Antibody variants against a heavy-metal-associated domain

The target is a heavy-metal-associated domain-containing protein from a Chloroflexota bacterium, and the sequence here may be just one domain of it. The binding site spans a helix face, the loop that follows it and the neighbouring strands. The binder is an antibody Fv.

Target sequence: MAATSTLTRTAPDISCEHCANAITGALTAIDGVAAVSVDVDEKRVDVEYDAAATTDEQIDAVLEEEGYPPLR

Starting design: VH: QVQLVQSGAEVKKPGASVKVSCKASGYTFTFQAIHWVRQAPGQGLEWMGRISPYNGGAHYAPRLQDRVTMTRDTSTSTVYMELSSLRSEDTAVYYCARDDIGNPYEIDVWGQGTTVTVSS VL: DVVMTQSPLSLPVTLGQPASISCKSSQSLLSSFGNNFLNWFQQRPGQSPRRLIYKASNRDSGVPDRFSGSGSGTDFTLKISRVEAEDVGVYYCMQGLISPGTFGQGTRLEIK

Predicted starting complex, target first:
């Protein structure tokens, strides 16, 4: 079994590639994150992570702190 | 053009420390992590750890955790790897390498390598 | 740690003939989003490694189309359709899904 959990969020304030790269840099700095994908057109963030190392709440908090609050 | 340029070769005695630098250019330094990978003479590749320049957070291979420290300086776009308590088996070429964006354990670009020789 | 096993470890090939290198992982590298986190690197004599293939089957920029990757889960293959003299070197697979990142032992490709 893959050792990861997934999170998908819509963050409406995503507007450009530079924003997507900043989100990616911030999320991949979280210990336990294995993959981050940002779809600028759909304003969607997909995260694969080790739930023993981090949580949905921590990932959401980083998105909010970076200025890209997710819809729930 | 993406480049990772490393500091020059080092010769050290057992018990000493070595600090290798890796200067990044051609991309936004804080967006992608830097890994360190070493290769002993005639041997394969060994992952040592990675550092995120975004916040300086580092994750180390458990075998090396007690002896390795990785840091960064965002003003010069440079990461550093320091290995302490050197032994002869630490003789290797040390590479820095950039992760693929969004995939913090995948490597896309390598530095030129730094030869570290540990001998009495 | 995820164990990456390459075969063969030594691969002599006649110029112009195909070559095939196997990489097997002790755990599945297929992510929940459907990507296989398996990379292939080439290390020419005296040089640093260079990425050839990422996500099992995607050729990196500037890599000739005679190189291709395939496989999923635990079994992966790198193929060279027609070996050229410049292809001499050591080829490594690496998994990037599970910390710590781990490499295969390497496959030395030589022209016979």
């Amino acid at each position: 079994m893959a050792a990861t959990s997934t999170l998908t969020r819509t963050a409406p304030d995503i507007s450009c590639e530079h924003c997507a790269n900043a989100i990616t840099g911030a999320l991949t700095a979280i210990d336990g994150v294995a993959a981050v994908s940002v779809d600028v057109d759909e304003k969607r963030v997909d995260v694969e992570y080790d739930a023993a190392a981090t949580t949905d709440e921590q990932i959401d908090a980083v998105l909010e702190e970076e200025g890209y609050p997710p819809l729930r | 053009q993406v480049q990772l340029v490393q500091s020059g070769a080092e010769v050290k005695k057992p018990g000493a420390s070595v600090k290798v630098s890796c200067k990044a250019s051609g991309y936004t330094f804080t967006f992608q992590a830097i890994h360190w990978v070493r290769q002993a003479p005639g041997q394969g590749l060994e992952w040592m750890g990675r550092i995120s320049p975004y916040n300086g957070g580092a994750h180390y291979a458990p075998r090396l955790q007690d002896r390795v420290t990785m840091t960064r300086d965002t003003s010069t776009s440079t990461v550093y790897m320091e290995l302490s308590s050197l032994r002869s088996e630490d003789t290797a070429v040390y590479y820095c390498a950039r992760d693929d964006i969004g995939n913090p354990y995948e490597i896309d670009v390598w530095g030129q390598g730094t030869t570290v020789t540990v001998s009495s | 740690d995820v164990v990456m096993t390459q075969s063969p470890l030594s691969l002599p090939v006649t110029l112009g003939q195909p070559a095939s290198i196997s990489c097997k992982s002790s755990q599945s590298l297929l992510s929940s989003f459907g990507n296989n986190f398996l990379n292939w690197f080439q290390q020419r004599p005296g040089q640093s490694p260079r990425r050839l293939i990422y996500k099992a089957s995607n050729r990196d920029s500037g890599v000739p189309d005679r190189f291709s990757g395939s496989g999923s889960g635990t079994d992966f293959t790198l193929k060279i359709s027609r070996v050229e003299a410049e292809d001499v070197g050591v080829y490594y697979c690496m998994q990037g899904l599970i910390s710590p990142g781990t490499f295969g032992q390497g496959t030395r490709l030589e022209i016979k």

Every structure and binding effect below is computed by a predictive model rather than measured. Binder residues carry H: for the heavy chain or L: for the light chain, numbered sequentially along each chain. Residues without a prefix belong to the target.

At the start, the heavy chain covers the helix from Asn21 to Ala29 and the strand from Ala34 to Val36, while CDR-L1 reaches Thr6, Asp46 and Glu48. Each candidate is built on the current lead, the best design so far, and compared with it.

1. H:p.Ser52Val/L:p.Leu30Met is examined for binding, and the predicted result is a large loss against the start. H:Ser52 sits against Ala29, while L:Leu30 has no stable partner. The variant cannot be placed reliably on the target. A branched valine may crowd the helix, but either swap could be responsible.

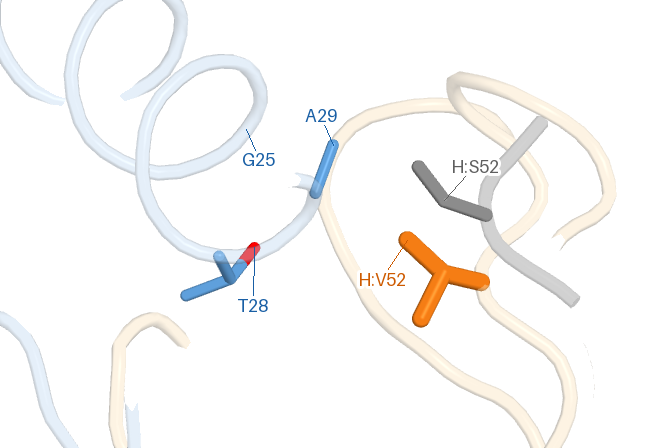
H:p.Ser52Val near Gly25, Thr28 and Ala29, with the old side chain gray, the new one orange and target residues blue. These views use one predicted model apiece and draw its polar contacts as dashes; the description keeps to bonds found in a majority of the models.

2. Modelling L:p.Ser31Tyr suggests far poorer binding. The serine in CDR-L1 hydrogen-bonds to Glu48, and with tyrosine no convincing complex emerges. Tyrosine also has a hydroxyl, but at the end of a bulky ring, probably too far out to make the same bond.

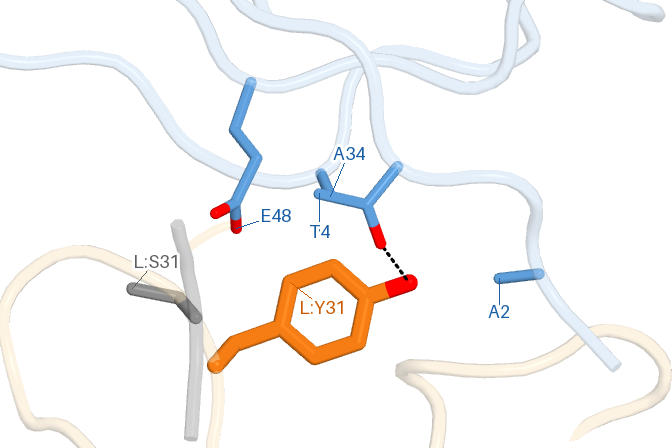
L:p.Ser31Tyr with Ala2, Thr4, Ala34 and Glu48.

3. Next is L:p.Phe33Tyr, whose predicted binding is far weaker than the current lead's. The phenylalanine lies across Thr6, Asp46 and Glu48 on the target's strands. The variant's position is uncertain, but it differs by only a hydroxyl, which suggests little room for a polar group at the ring's tip.

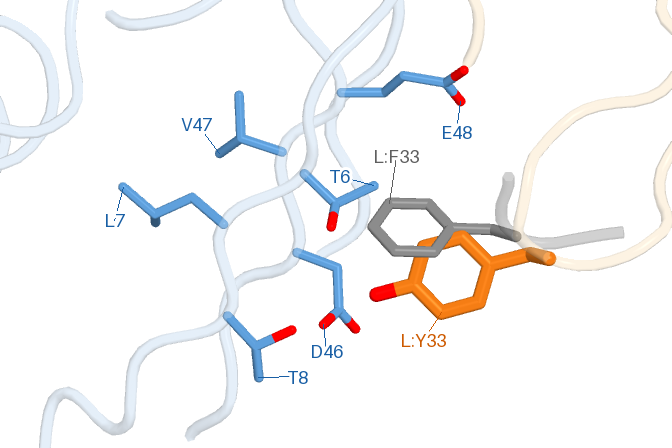
L:p.Phe33Tyr overlaid on the earlier pose, near Thr6, Asp46 and Glu48.

4. Adding H:p.Ala33Ile/L:p.Phe37Tyr should make binding tighter. H:Ala33 in CDR-H1 has no lasting contact, whereas the longer isoleucine just reaches Thr28, whose methyl group suits a nonpolar neighbour. Meanwhile L:Tyr37 only grazes Ala35, where phenylalanine rested more fully. The isoleucine's reach is a plausible cause, though the swaps are not separated. This candidate becomes the current lead.

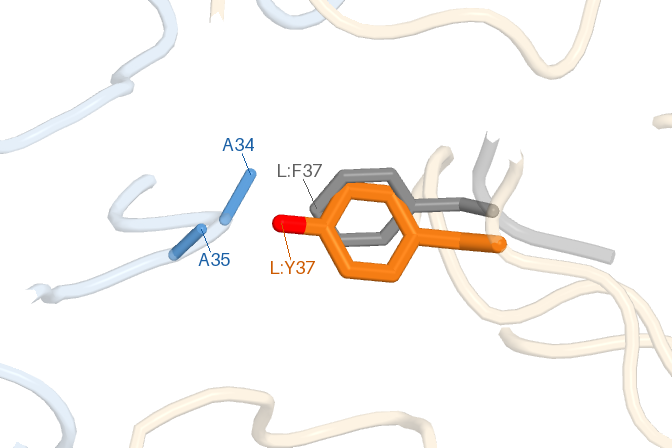
L:p.Phe37Tyr beside Ala34 and Ala35.

5. For L:p.Ser32Gly, the computed result is a gain in binding over the current lead. The serine's backbone hydrogen bond to Glu48 gives way to glancing contacts with Thr4, Thr6 and Glu48, and L:Phe33 loses touch with Val47. These contacts do not explain the gain, although glycine's flexibility may let CDR-L1 settle with less strain. The swap is carried forward.

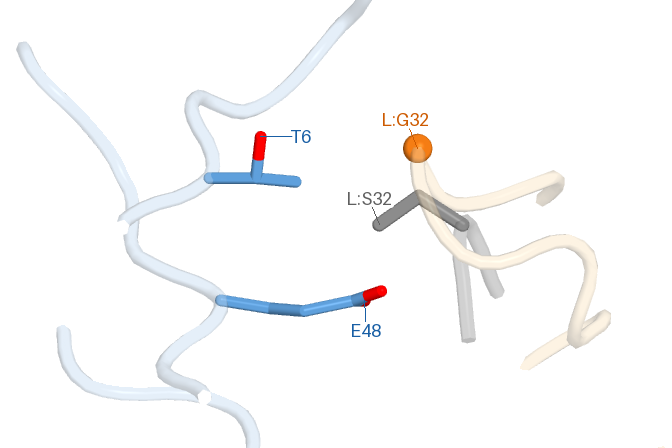
L:p.Ser32Gly beside Thr6 and Glu48.

6. Modelling H:p.Tyr54Asp/L:p.Gly32Glu points to much poorer binding. H:Tyr54 in CDR-H2 covers Ala22, Gly25 and Ala26 and hydrogen-bonds to Glu66, while L:Gly32 lies near Glu48. No dependable bound arrangement is found for the variant. It removes a broad ring and puts negative charges near target glutamates, so both lost packing and repulsion may contribute.

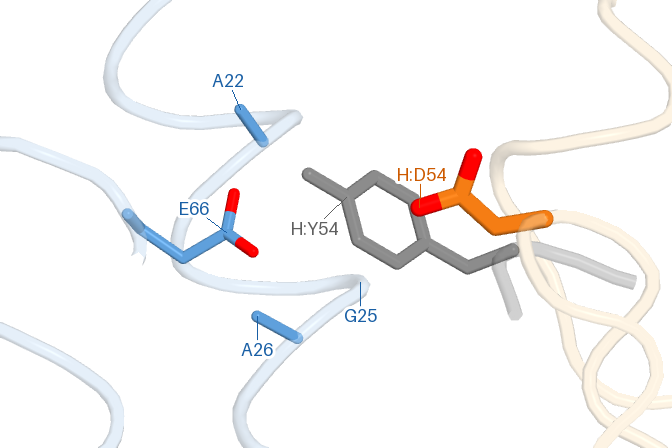
H:p.Tyr54Asp overlaid on the earlier pose, with Ala22, Gly25, Ala26 and Glu66.

7. Here the candidate is H:p.His59Lys/L:p.Ser99Thr, and its predicted binding is weaker than the current lead's. H:His59 touches Asp31 and hydrogen-bonds to the Ala29 backbone, while lysine makes a salt bridge to Asp31 instead. In CDR-L3, threonine drops the serine's hydrogen bond to Asp31. H:Arg50 also loses its bonds to the Thr28 and Ala29 backbone. These losses may outweigh both the salt bridge and new H:Ile101 contacts with Asn21 and Thr24.

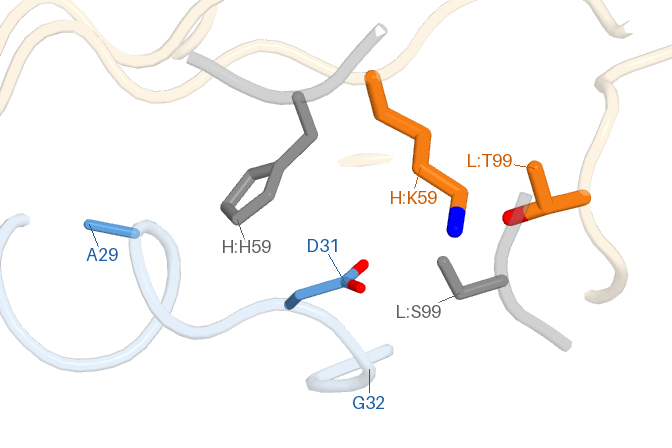
H:p.His59Lys/L:p.Ser99Thr around Ala29, Asp31 and Gly32.

8. Introducing H:p.Phe31Ser/H:p.Glu106Asn is expected to tighten binding. Serine keeps the phenylalanine's contact with Asn21, and H:Thr28 now hydrogen-bonds to that residue. H:Tyr105 gains a bond to the Val33 backbone, although H:Arg50 loses its bonds to the helix. Neither H:Glu106 nor H:Asn106 steadily touches the target, but shedding a negative charge may help against so acidic a protein. Either swap could matter, and both join the current lead.

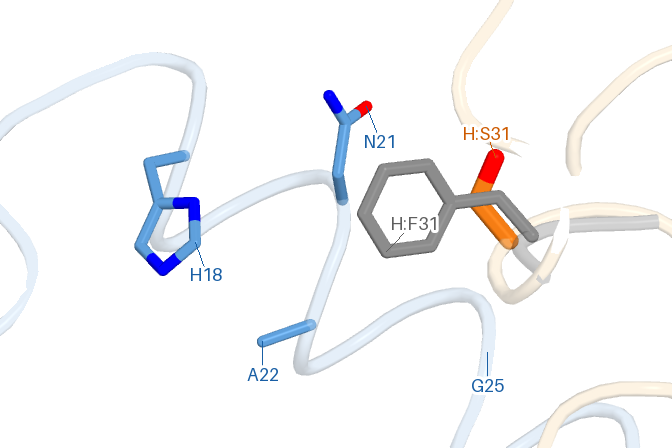
H:p.Phe31Ser with His18, Asn21, Ala22 and Gly25.

9. When H:p.His59Lys/H:p.Pro104Glu is examined, the prediction is a large loss of binding. Lysine again pairs with Asp31, and L:Tyr37 picks up Glu48. But where H:Pro104 in CDR-H3 nestles against Thr28 and Ala34, glutamate finds no lasting contact. A compact, rigid ring probably suits this small, largely nonpolar patch better than a flexible acid.

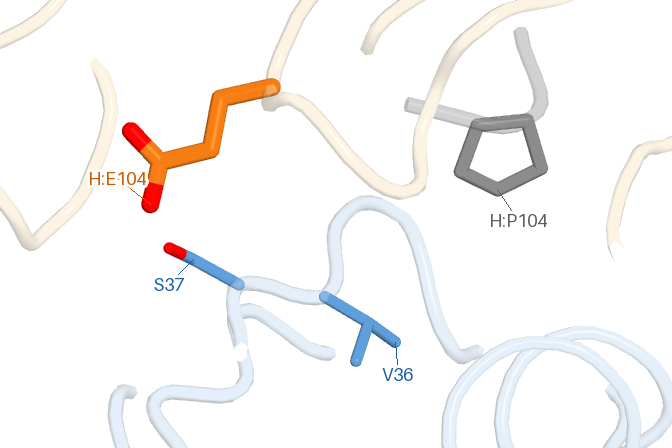
H:p.Pro104Glu near Val36 and Ser37, with the old binder overlaid on the new pose.

10. The calculation for H:p.Gly102Ser/H:p.Tyr105Ala suggests far poorer binding. H:Gly102 pairs backbone to backbone with Val36, and H:Tyr105 bonds to the Val33 backbone while leaning on Ala34. Neither replacement holds a contact. H:Pro104 shifts from Thr28 and Ala34 to Ala35, so CDR-H3 appears to slip along the strand. New CDR-L1 bonds to Ala3 and Thr4 do not compensate.

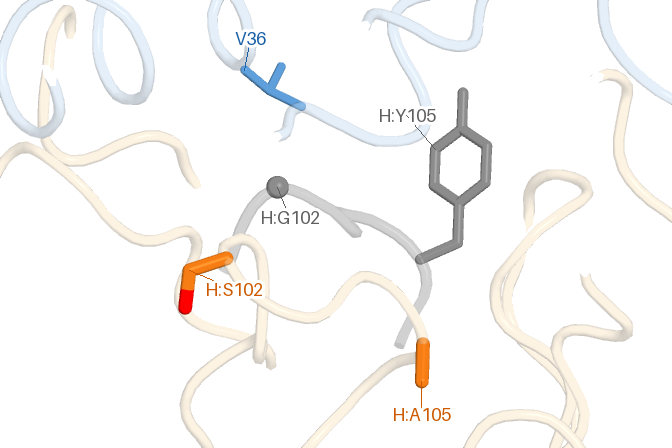
H:p.Gly102Ser/H:p.Tyr105Ala near Val36, with the old binder overlaid on the new pose.

11. H:p.Ser31Phe/H:p.Pro104Glu is assessed next, and its modelled binding is far weaker than the current lead's. Phenylalanine touches Asn21 and Ala22, but H:Thr28 loses its hold on Asn21. Glutamate makes a backbone bond with Ala34 yet lacks the proline's contact with Thr28, and H:Tyr105 lets go of Val33. Both loops are disturbed, so neither swap can take all the blame.

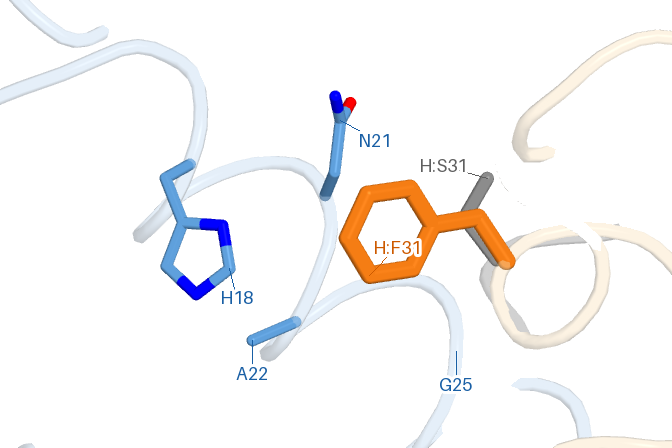
H:p.Ser31Phe with His18, Asn21, Ala22 and Gly25.

12. Adding L:p.Leu30Trp/L:p.Phe33Val is predicted to weaken binding greatly. L:Leu30 only brushes Ala2, whereas L:Phe33 spreads over Thr6, Asp46 and Glu48. The variant yields no trustworthy complex. Valine is probably too short to cover that surface, and the bulky tryptophan may also distort the loop.

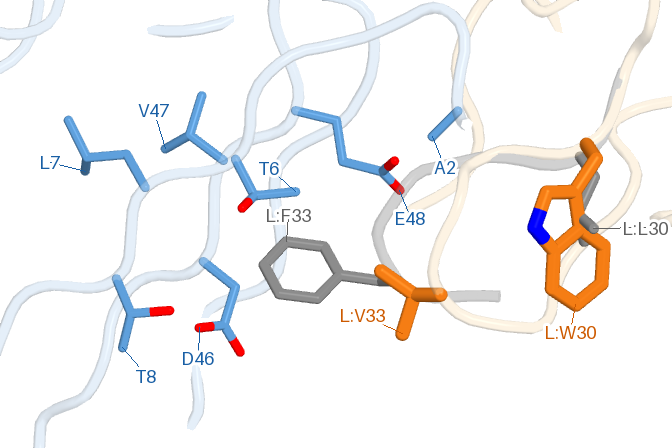
L:p.Leu30Trp/L:p.Phe33Val overlaid on the earlier pose, near Ala2, Thr6, Asp46 and Glu48.

13. For H:p.Ser31Arg/L:p.Gly32Ser, the computed result is a large loss relative to the current lead. Arginine goes beyond the serine's simple contact with Asn21, hydrogen-bonding to it and forming a salt bridge with Glu17. L:Ser32 bonds to Thr4 and Glu48, which glycine only skims. However, H:Thr28 loses its bond to Asn21, and H:Tyr105 leaves Val33 and Ala34. Exposed polar bonds, which compete with water, may be worth less than the contacts given up.

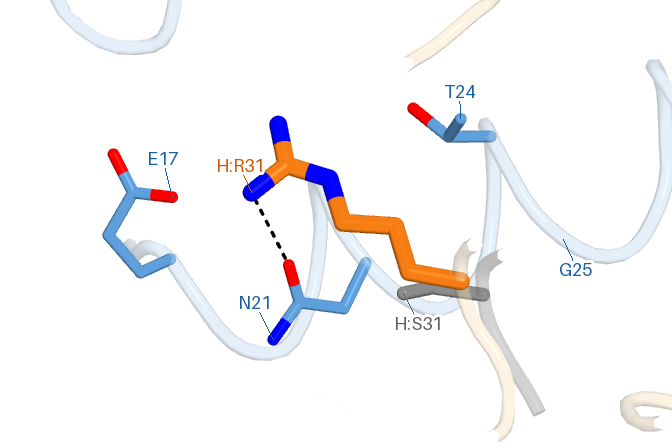
H:p.Ser31Arg with Glu17, Asn21, Thr24 and Gly25.

14. Modelling H:p.Tyr105Phe/L:p.Leu30Thr suggests much poorer binding. Phenylalanine keeps the ring that meets Ala34 but lacks the hydroxyl that can bond to the Val33 backbone. Threonine replaces a leucine in marginal contact with Ala2. With no reliable placement for the variant, the missing hydroxyl is only a suspect.

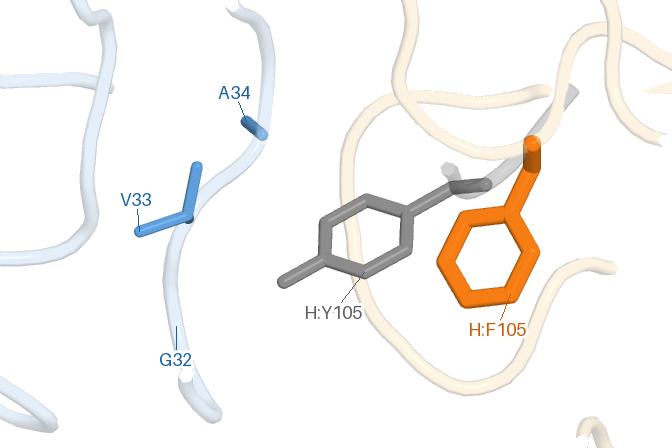
H:p.Tyr105Phe overlaid on the earlier pose, beside Gly32, Val33 and Ala34.

15. The candidate here is H:p.Tyr105Phe/L:p.Ser31Arg, and its predicted binding is far weaker than the current lead's. The original residues hydrogen-bond to Val33 and Glu48 respectively, and the variant's bound position is unresolved. Arginine could in principle pair with Glu48, but like tyrosine in candidate 2 it may be too large. The loss of the H:Tyr105 hydroxyl could equally contribute.

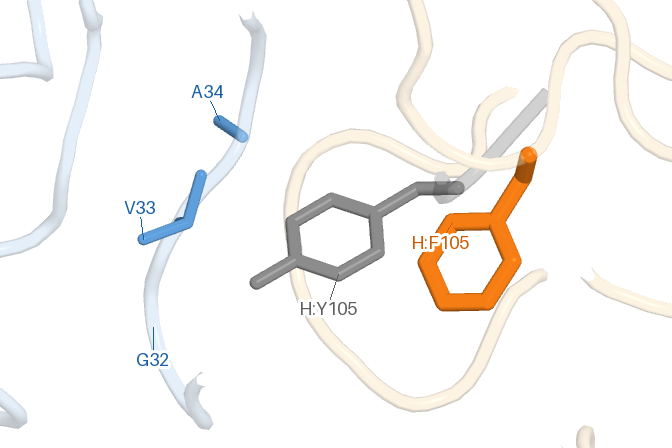
H:p.Tyr105Phe near Gly32, Val33 and Ala34, with this variant set on the earlier pose.

16. Introducing H:p.Ile33Asn/H:p.His59Lys is expected to weaken binding. Asparagine trades the isoleucine's packing against Thr28 for a hydrogen bond to its backbone. Lysine keeps the contact with Asp31 and adds a salt bridge, and L:Tyr37 settles against Ala35. The contacts give no clear reason for the loss, though the new polar groups may not repay the cost of shedding water.

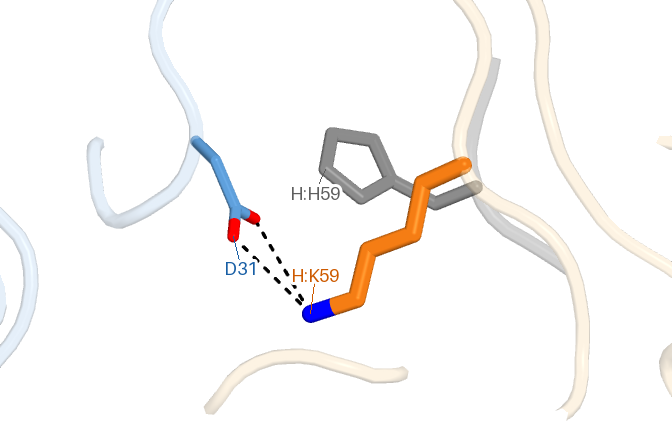
H:p.His59Lys beside Asp31.

The best design overall is candidate 8, which carries H:p.Phe31Ser/H:p.Ala33Ile/H:p.Glu106Asn/L:p.Ser32Gly/L:p.Phe37Tyr. It is predicted to bind far better than the start, and its interface is modelled with confidence.

Final design: VH: QVQLVQSGAEVKKPGASVKVSCKASGYTFTSQIIHWVRQAPGQGLEWMGRISPYNGGAHYAPRLQDRVTMTRDTSTSTVYMELSSLRSEDTAVYYCARDDIGNPYNIDVWGQGTTVTVSS VL: DVVMTQSPLSLPVTLGQPASISCKSSQSLLSGFGNNYLNWFQQRPGQSPRRLIYKASNRDSGVPDRFSGSGSGTDFTLKISRVEAEDVGVYYCMQGLISPGTFGQGTRLEIK

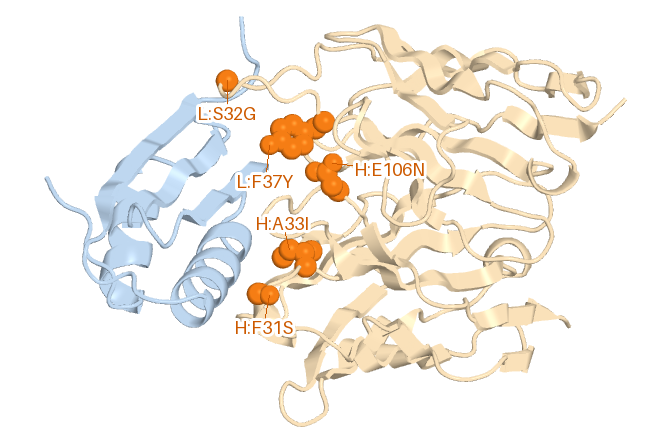
The whole final complex, with the target pale blue, the binder pale orange and side chains that differ from the start as orange spheres.

So what does this target want? Along the helix, the predictions favor small polar residues, H:Thr28 and H:Ser31, at Asn21 and the nonpolar H:Ile33 at Thr28. The compact H:Ser52 meets Ala29, the H:Tyr54 ring covers Gly25 and Ala26 while bonding to Glu66, and H:His59 sits by Asp31. In CDR-H3 they favor H:Gly102 for backbone pairing with Val36, H:Pro104 against Thr28 and Ala34, and H:Tyr105 with its hydroxyl for Val33. Much of this rests on paired swaps or contacts alone.

The clearest evidence comes from single swaps in CDR-L1, where the predictions favor the small hydroxyl-bearing L:Ser31 at Glu48, a flexible L:Gly32 and the plain aromatic ring of L:Phe33 across the strands. Overall, they argue against bulk at the small positions, new acids on this acidic surface, and salt bridges bought at the expense of existing packing or backbone bonds.